# Side-chain swaps in a nanobody against a bacterial cation transporter

The starting design is a 114-residue nanobody that does not settle into any reliable position on its target, a bacterial cation transporter (possibly a single domain of it). All structures and binding changes described here are computed, not measured.

Target sequence: MDYQILHTTLGRFRIRVPDLSNNPHYARRLDWLVASLDFVTDVRINVQTGSLIIHYEASEVLSGTLLENIFTAIRQASITEIPHSYLLFER

Starting design: QVQLVESGGGLVQAEGSLRLSCLVSGDIFSVVPVGWYRQAPGKQREFVARITPGGSTTYADSVRGRFTISKDNSKKTLYLQMGSLQPEDTAVYYCRLRDFNDYWGQGTQVTVSS

A model of the two together, with the target as the first chain:
Amino acid sequence: MDYQILHTTLGRFRIRVPDLSNNPHYARRLDWLVASLDFVTDVRINVQTGSLIIHYEASEVLSGTLLENIFTAIRQASITEIPHSYLLFER
Amino acid sequence: QVQLVESGGGLVQAEGSLRLSCLVSGDIFSVVPVGWYRQAPGKQREFVARITPGGSTTYADSVRGRFTISKDNSKKTLYLQMGSLQPEDTAVYYCRLRDFNDYWGQGTQVTVSS
């Protein structure tokens, strides 16, 4: 699974995830998995650019530990079943 | 549409306590993270606390140890127990639910007098 960390500042990651590009089902699964991680406070996904932006509470977690959990979510989003209620809320 | 309605705000003296509630319409409440944000006059809205579907909690540094977030899935209600309140906690408090789209309540005013 390909991804690239584009930018890191305290409390914020920006990650390129090519599988997001033009893949709205993958994007919804990834959004759900990442938004549910401990210490994550906001998630933004751009399916046109394949960009994943994550805000988190840096005082409670080491950034490396959170990154490992994000990478796991990126790998899992291909196969993860998510709650039906989450799939029903479209723009 | 998801609707969020906050209540429980008011005027309280420093070192006092308040409990905020947020009633959420819709079954999505139990399967997404939900949280509290606040906005003081002239400042940007800031994160306060959130709770995940699994019950894991996260707090801003400024409120850790003083505030407790919780929820009741059967009542679709999010809570914020605020203790040891200080004048700096004065703000409009908003509940937020995100399910790919952002949903915000209208807010409830909390005013802490010295």

Numbering runs sequentially along each chain and follows no antibody scheme. Each step modifies the parent sequence, meaning the best design up to that point.

## 1. D99V

The binding effect examined here is that of D99V in CDR3: predicted binding improves. The binder now takes a defined position, with V99 against target Y86 and F89. These aromatic rings probably suit a nonpolar neighbor better than a carboxylate. The swap is kept.

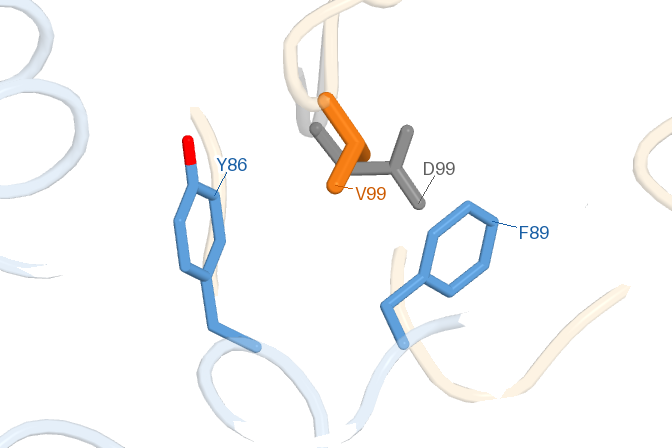
D99V beside target Y86 and F89, with the old side chain gray, the new one orange and target residues blue. Throughout, dashed lines are the polar contacts of just the one model drawn; a bond that most other predictions lack is treated as absent in the text.

## 2. P53G

The CDR2 variant P53G is predicted to bind less strongly than the parent sequence. Proline only grazes target S36, yet with glycine the binder's placement becomes uncertain. Added loop flexibility may contribute.

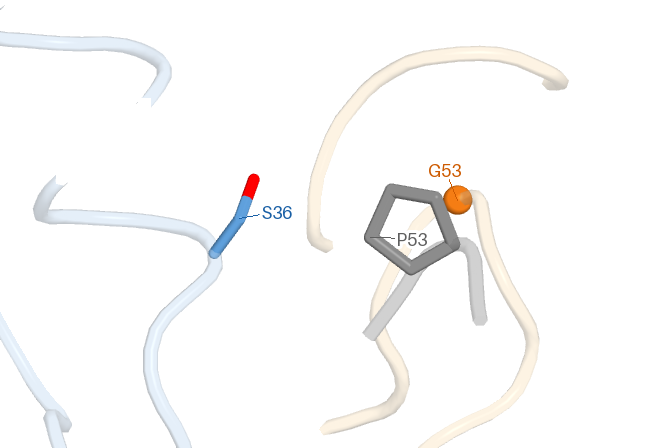
P53G with target S36.

## 3. R98W

With R98W included, the binder is expected to fall far short of the parent sequence. R98, in CDR3, forms salt bridges with target D31 and D42, rests on target V43 and hydrogen-bonds to its backbone, despite the like charge of target R44 nearby. Tryptophan cannot supply those salt bridges, and no dependable complex emerges.

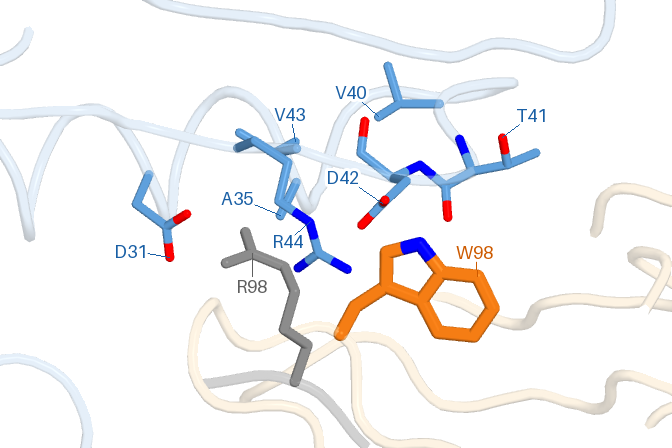
R98W laid onto the earlier pose, with target D31, D42, V43 and R44.

## 4. R98F and N101D

Following R98F and N101D in CDR3, modelled binding is much weaker. Phenylalanine removes the charge that paired with target D31 and D42, while N101 had only brushed target R91. The variant has no settled position, and this step cannot separate the two swaps.

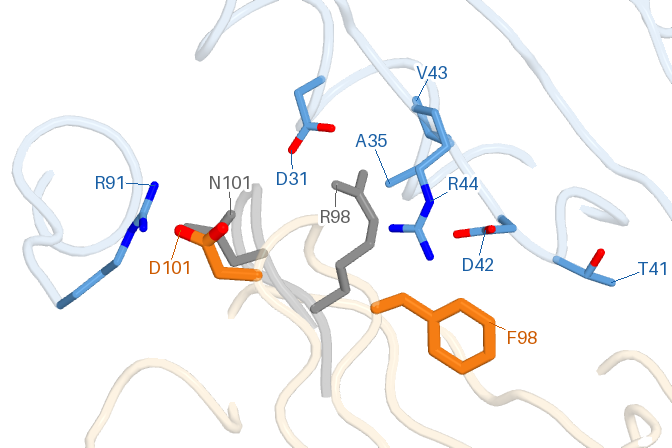
R98F and N101D laid onto the earlier pose, with target D31, D42, V43 and R91.

## 5. D102G

D102G, applied to CDR3, yields a looser predicted binder. D102 sits near the like charge of target D42 but forms a salt bridge with target R44. Glycine leaves the docking uncertain, suggesting that losing the bridge, or loosening the backbone, outweighs any relief from repulsion.

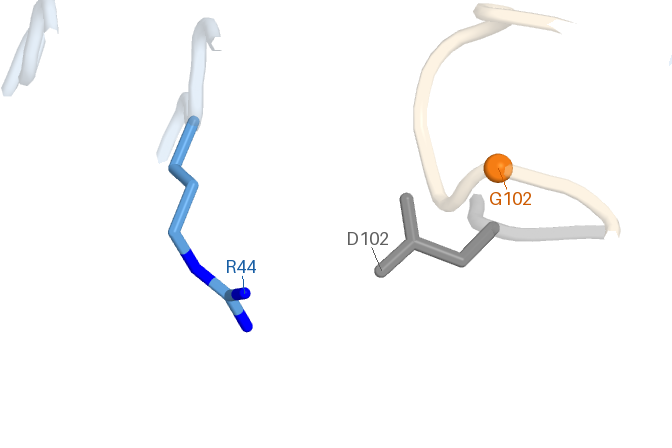
D102G with target R44.

## 6. P53Y

For P53Y, predicted binding holds about level. Where proline grazed target S36, tyrosine lies against target W32. Binder T52 gains contact with target S36, while the backbone of binder Y59 loses its hydrogen bond to target E60. These changes may cancel, and the parent sequence keeps proline.

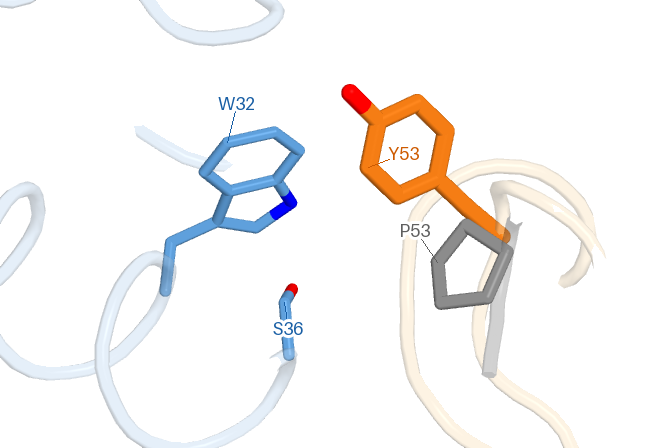
P53Y with target W32 and S36.

## 7. P53T

Assessed against the target, the P53T variant has lower predicted affinity than the parent sequence. A small polar side chain replaces proline and its glancing contact with target S36, and the binder can no longer be placed reliably.

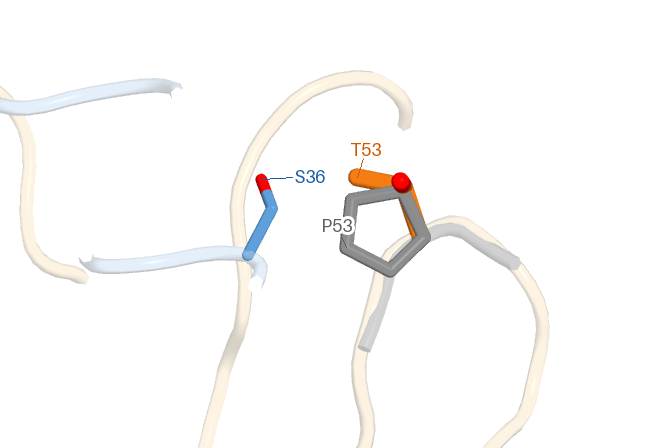
P53T with target S36.

## 8. P53I

As long as it carries P53I, the binder is predicted to underperform the parent sequence. Its position is again unresolved, so a nonpolar side chain alone seems insufficient. Proline's faint contact with target S36 does not explain why it fares better.

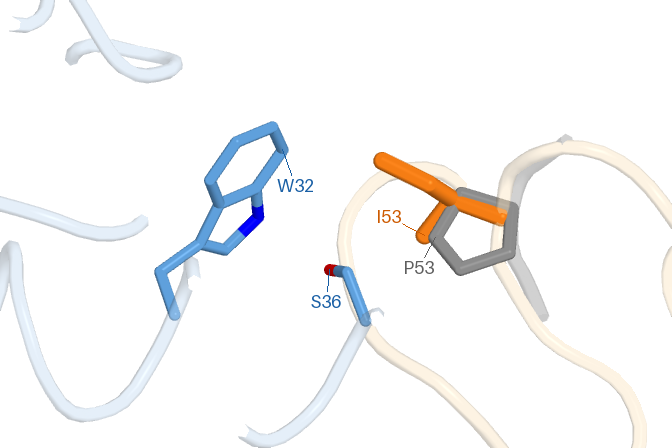
P53I with target W32 and S36.

## 9. F100P

After F100P in CDR3, the binder is predicted to bind more strongly. Phenylalanine lay against target D31; proline keeps that contact and adds target R28 and Y86. Binder R98 gains contact with target A35, though binder R50 and Y59 lose some contacts. Proline may hold the loop in a shape that fits this surface. The swap is carried forward.

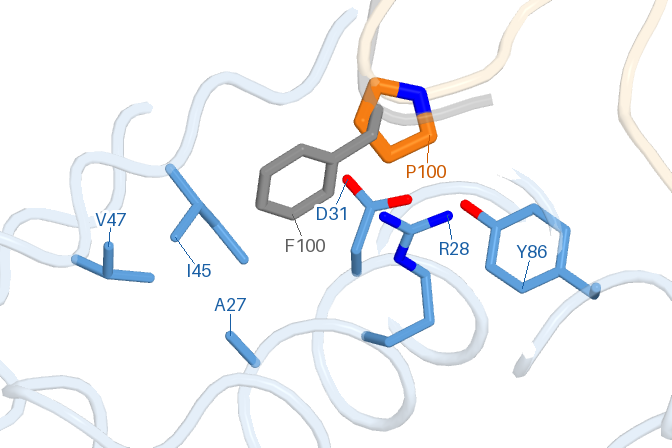
F100P with target R28, D31 and Y86.

## 10. V31D and V32A

V31D and V32A, applied together in CDR1, yield a tighter predicted binder. Binder D31 retains valine's backbone hydrogen bond to target W32 and its contact with target P83, and adds a hydrogen bond to target S85. The smaller A32 still meets target Y86. The new polar bond may help, but contacts also shift elsewhere and neither swap is tested alone. Both are kept.

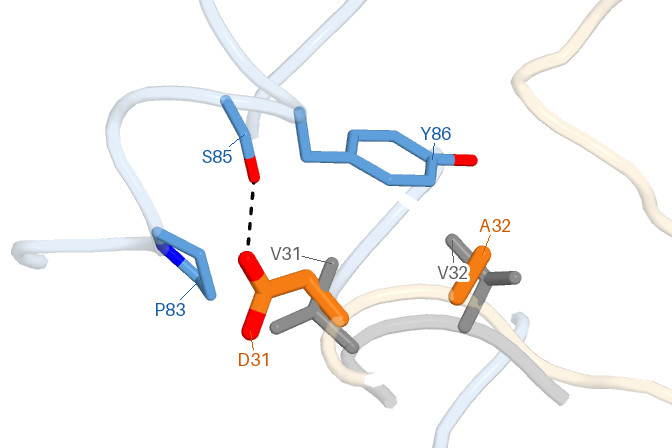
V31D and V32A with target P83, S85 and Y86.

## 11. R98F and V99P

The pair examined here is R98F with V99P: computed binding worsens sharply. F98 touches target T41 and makes a backbone hydrogen bond to target Y86, but arginine's salt bridges are gone. P99 keeps valine's contact with target F89 and loses target Y86. Either swap could contribute.

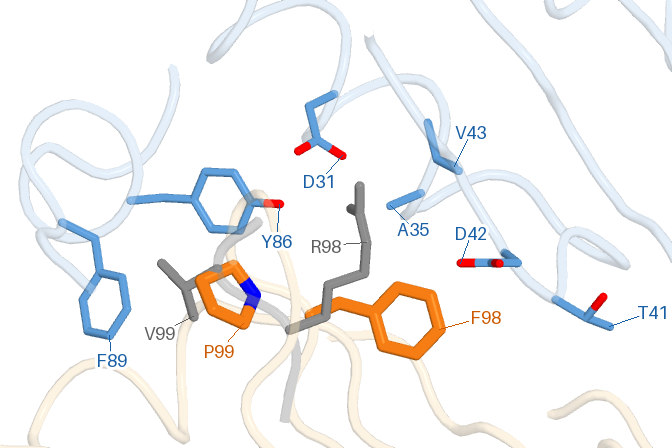
R98F and V99P with target D31, T41, D42, Y86 and F89.

## 12. R98F and N101M

The variant with R98F and N101M is modelled as binding far less strongly than the parent sequence. Position 98 again trades its salt bridges for contact with target T41. N101 had no steady partner, and methionine only skims target E90 and R91, apparently offering little in return.

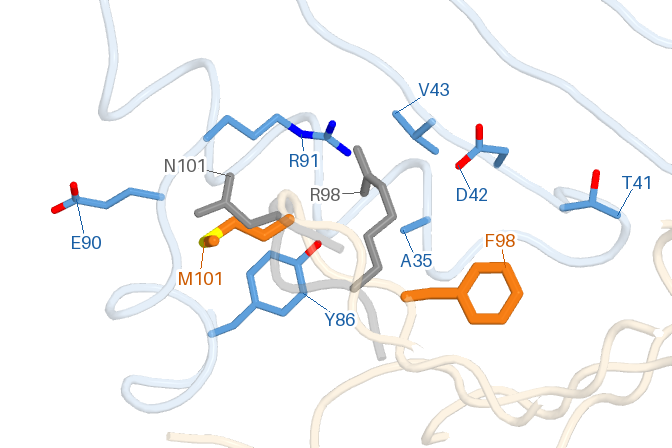
R98F and N101M with target T41, D42, E90 and R91.

## 13. R98F

With R98F alone, the binder is expected to trail the parent sequence. Contact with target T41 replaces arginine's links to target D31, D42 and V43. Together with R98W, this suggests that the acidic patch needs positive charge more than aromatic bulk. The loss is smaller than in steps 11 and 12, so the accompanying swaps probably added their own costs.

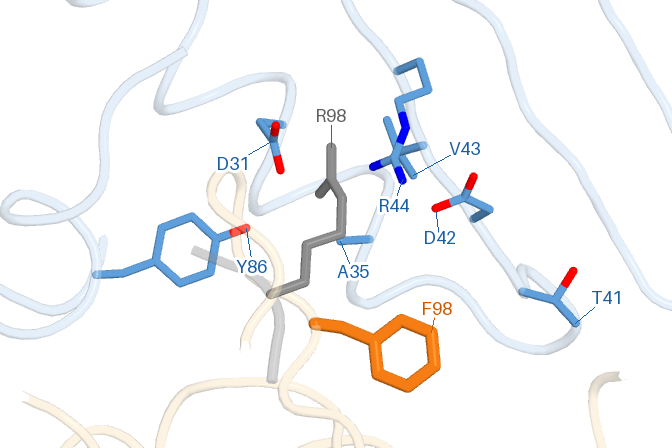
R98F with target D31, T41, D42 and V43.

## 14. T52K and V99P

Following T52K in CDR2 and V99P in CDR3, predicted binding is much weaker. K52 keeps threonine's contact with target S36, adding a hydrogen bond to its backbone and a salt bridge with target D38. P99 leaves target F89 and lies against target W32, A35 and Y86. Binder V2, I28 and A32 lose contacts with target F89, S85 and Y86, respectively, which may outweigh the new polar bonds.

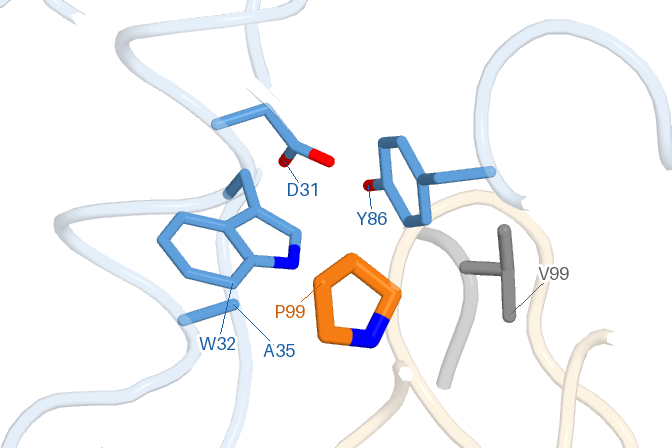
V99P with target D31, W32, A35 and Y86, the old binder laid onto the new pose.

## 15. R50L

R50L, applied to CDR2, yields a binder of higher predicted affinity. Arginine hydrogen-bonded to the backbone of target A35, L37 and V40, whereas leucine hardly reaches V40. Elsewhere, binder R96 gains a hydrogen bond to the backbone of target T41, and binder R98 gains one to target Y86. The local contacts do not explain the gain; possibly, burying a charge with no acidic partner cost more than its bonds returned. The swap is kept.

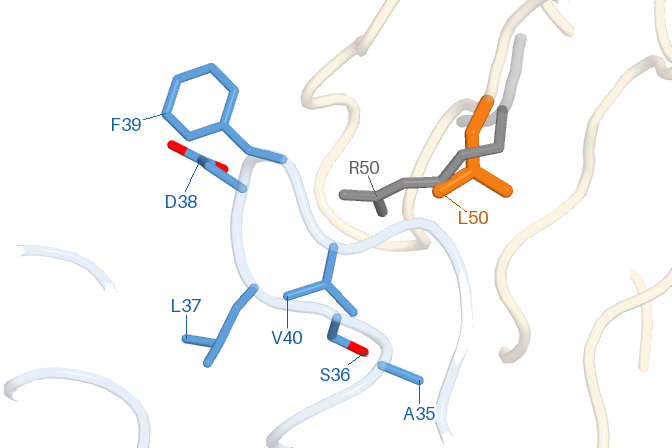
R50L with target A35, L37 and V40.

## 16. V99P

Here V99P is examined by itself: predicted binding worsens greatly. Position 99 keeps target Y86 but exchanges target F89 for target D31. Although binder P100 picks up F89, the hydrogen bonds just gained by binder R96 and R98 disappear. Proline's backbone constraint probably distorts CDR3, consistent with both earlier pairs containing it.

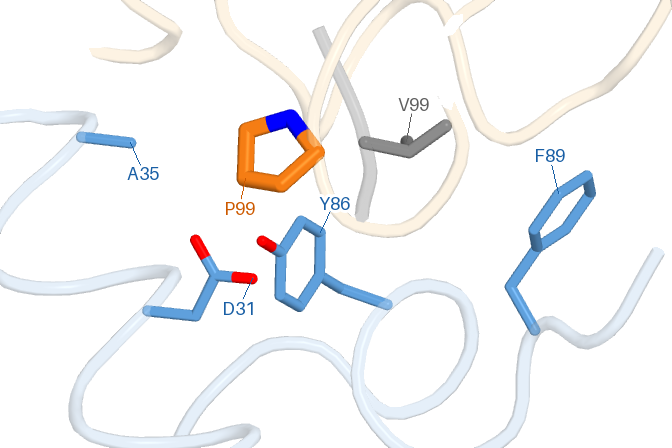
V99P with target D31, Y86 and F89.

## 17. T58M

The CDR2 variant T58M is predicted to bind far less strongly than the parent sequence. Threonine hydrogen-bonds to the backbone of target F39 and nestles against target F39 and E57. Methionine is longer and has no hydroxyl, which may be why the binder loses its defined position.

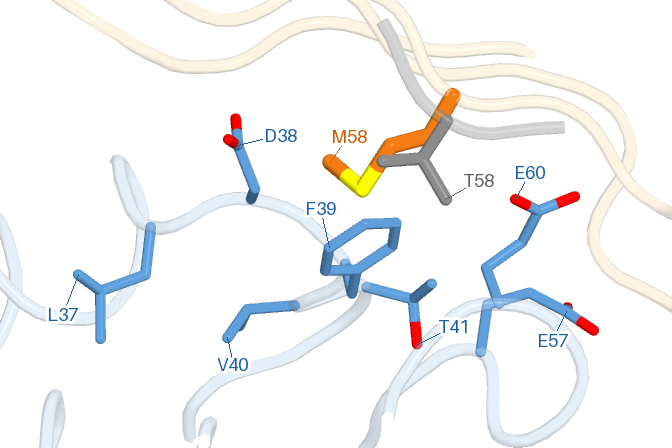
T58M with target F39 and E57.

## 18. I28T

With I28T in CDR1, the binder is expected to fall well below the parent sequence. Isoleucine spans target S85, Y86 and F89, while threonine only grazes S85. Binder A32 and R98 also lose target Y86, and binder P53 loses target W32. The smaller, polar side chain seems unable to cover this aromatic patch.

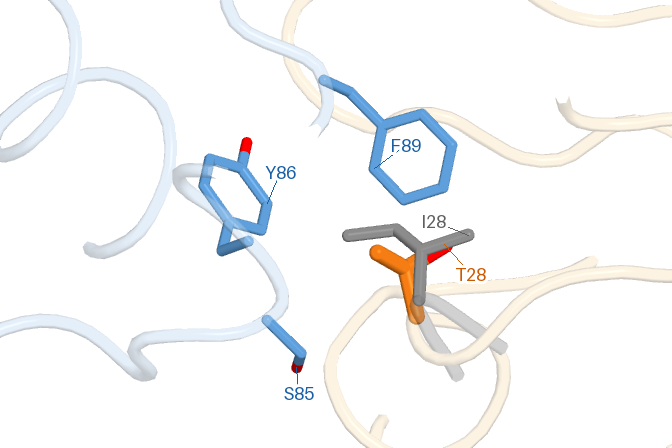
I28T with target S85, Y86 and F89.

## What this target wants from a binder

The best design comes from step 15 and carries V31D, V32A, R50L, D99V and F100P. It is predicted to bind far better than the starting design, with a confidently modelled interface.

Final design: QVQLVESGGGLVQAEGSLRLSCLVSGDIFSDAPVGWYRQAPGKQREFVALITPGGSTTYADSVRGRFTISKDNSKKTLYLQMGSLQPEDTAVYYCRLRVPNDYWGQGTQVTVSS

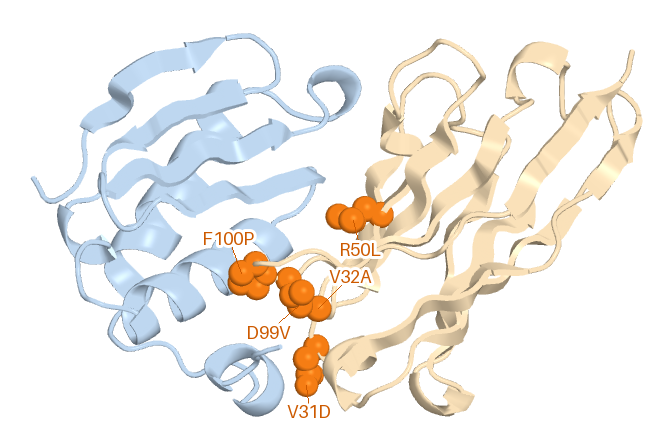
The final complex, with the target pale blue, the binder pale orange and side chains that differ from the start as orange spheres.

The predictions favor arginine at binder position 98, facing the acidic pair of target D31 and D42. They favor aliphatic side chains against target Y86 and F89, supplied by binder I28 and V99, and a small hydrogen-bonding residue, binder T58, beside the backbone of target F39. On the binder, proline suits position 100, leucine is preferred to arginine at 50, and D31 with A32 is favored as a pair.

The predictions argue against aromatics at binder position 98, aspartate or proline at 99, threonine at 28, methionine at 58 and glycine at 102. At position 53 they accept proline or tyrosine and disfavor glycine, threonine and isoleucine.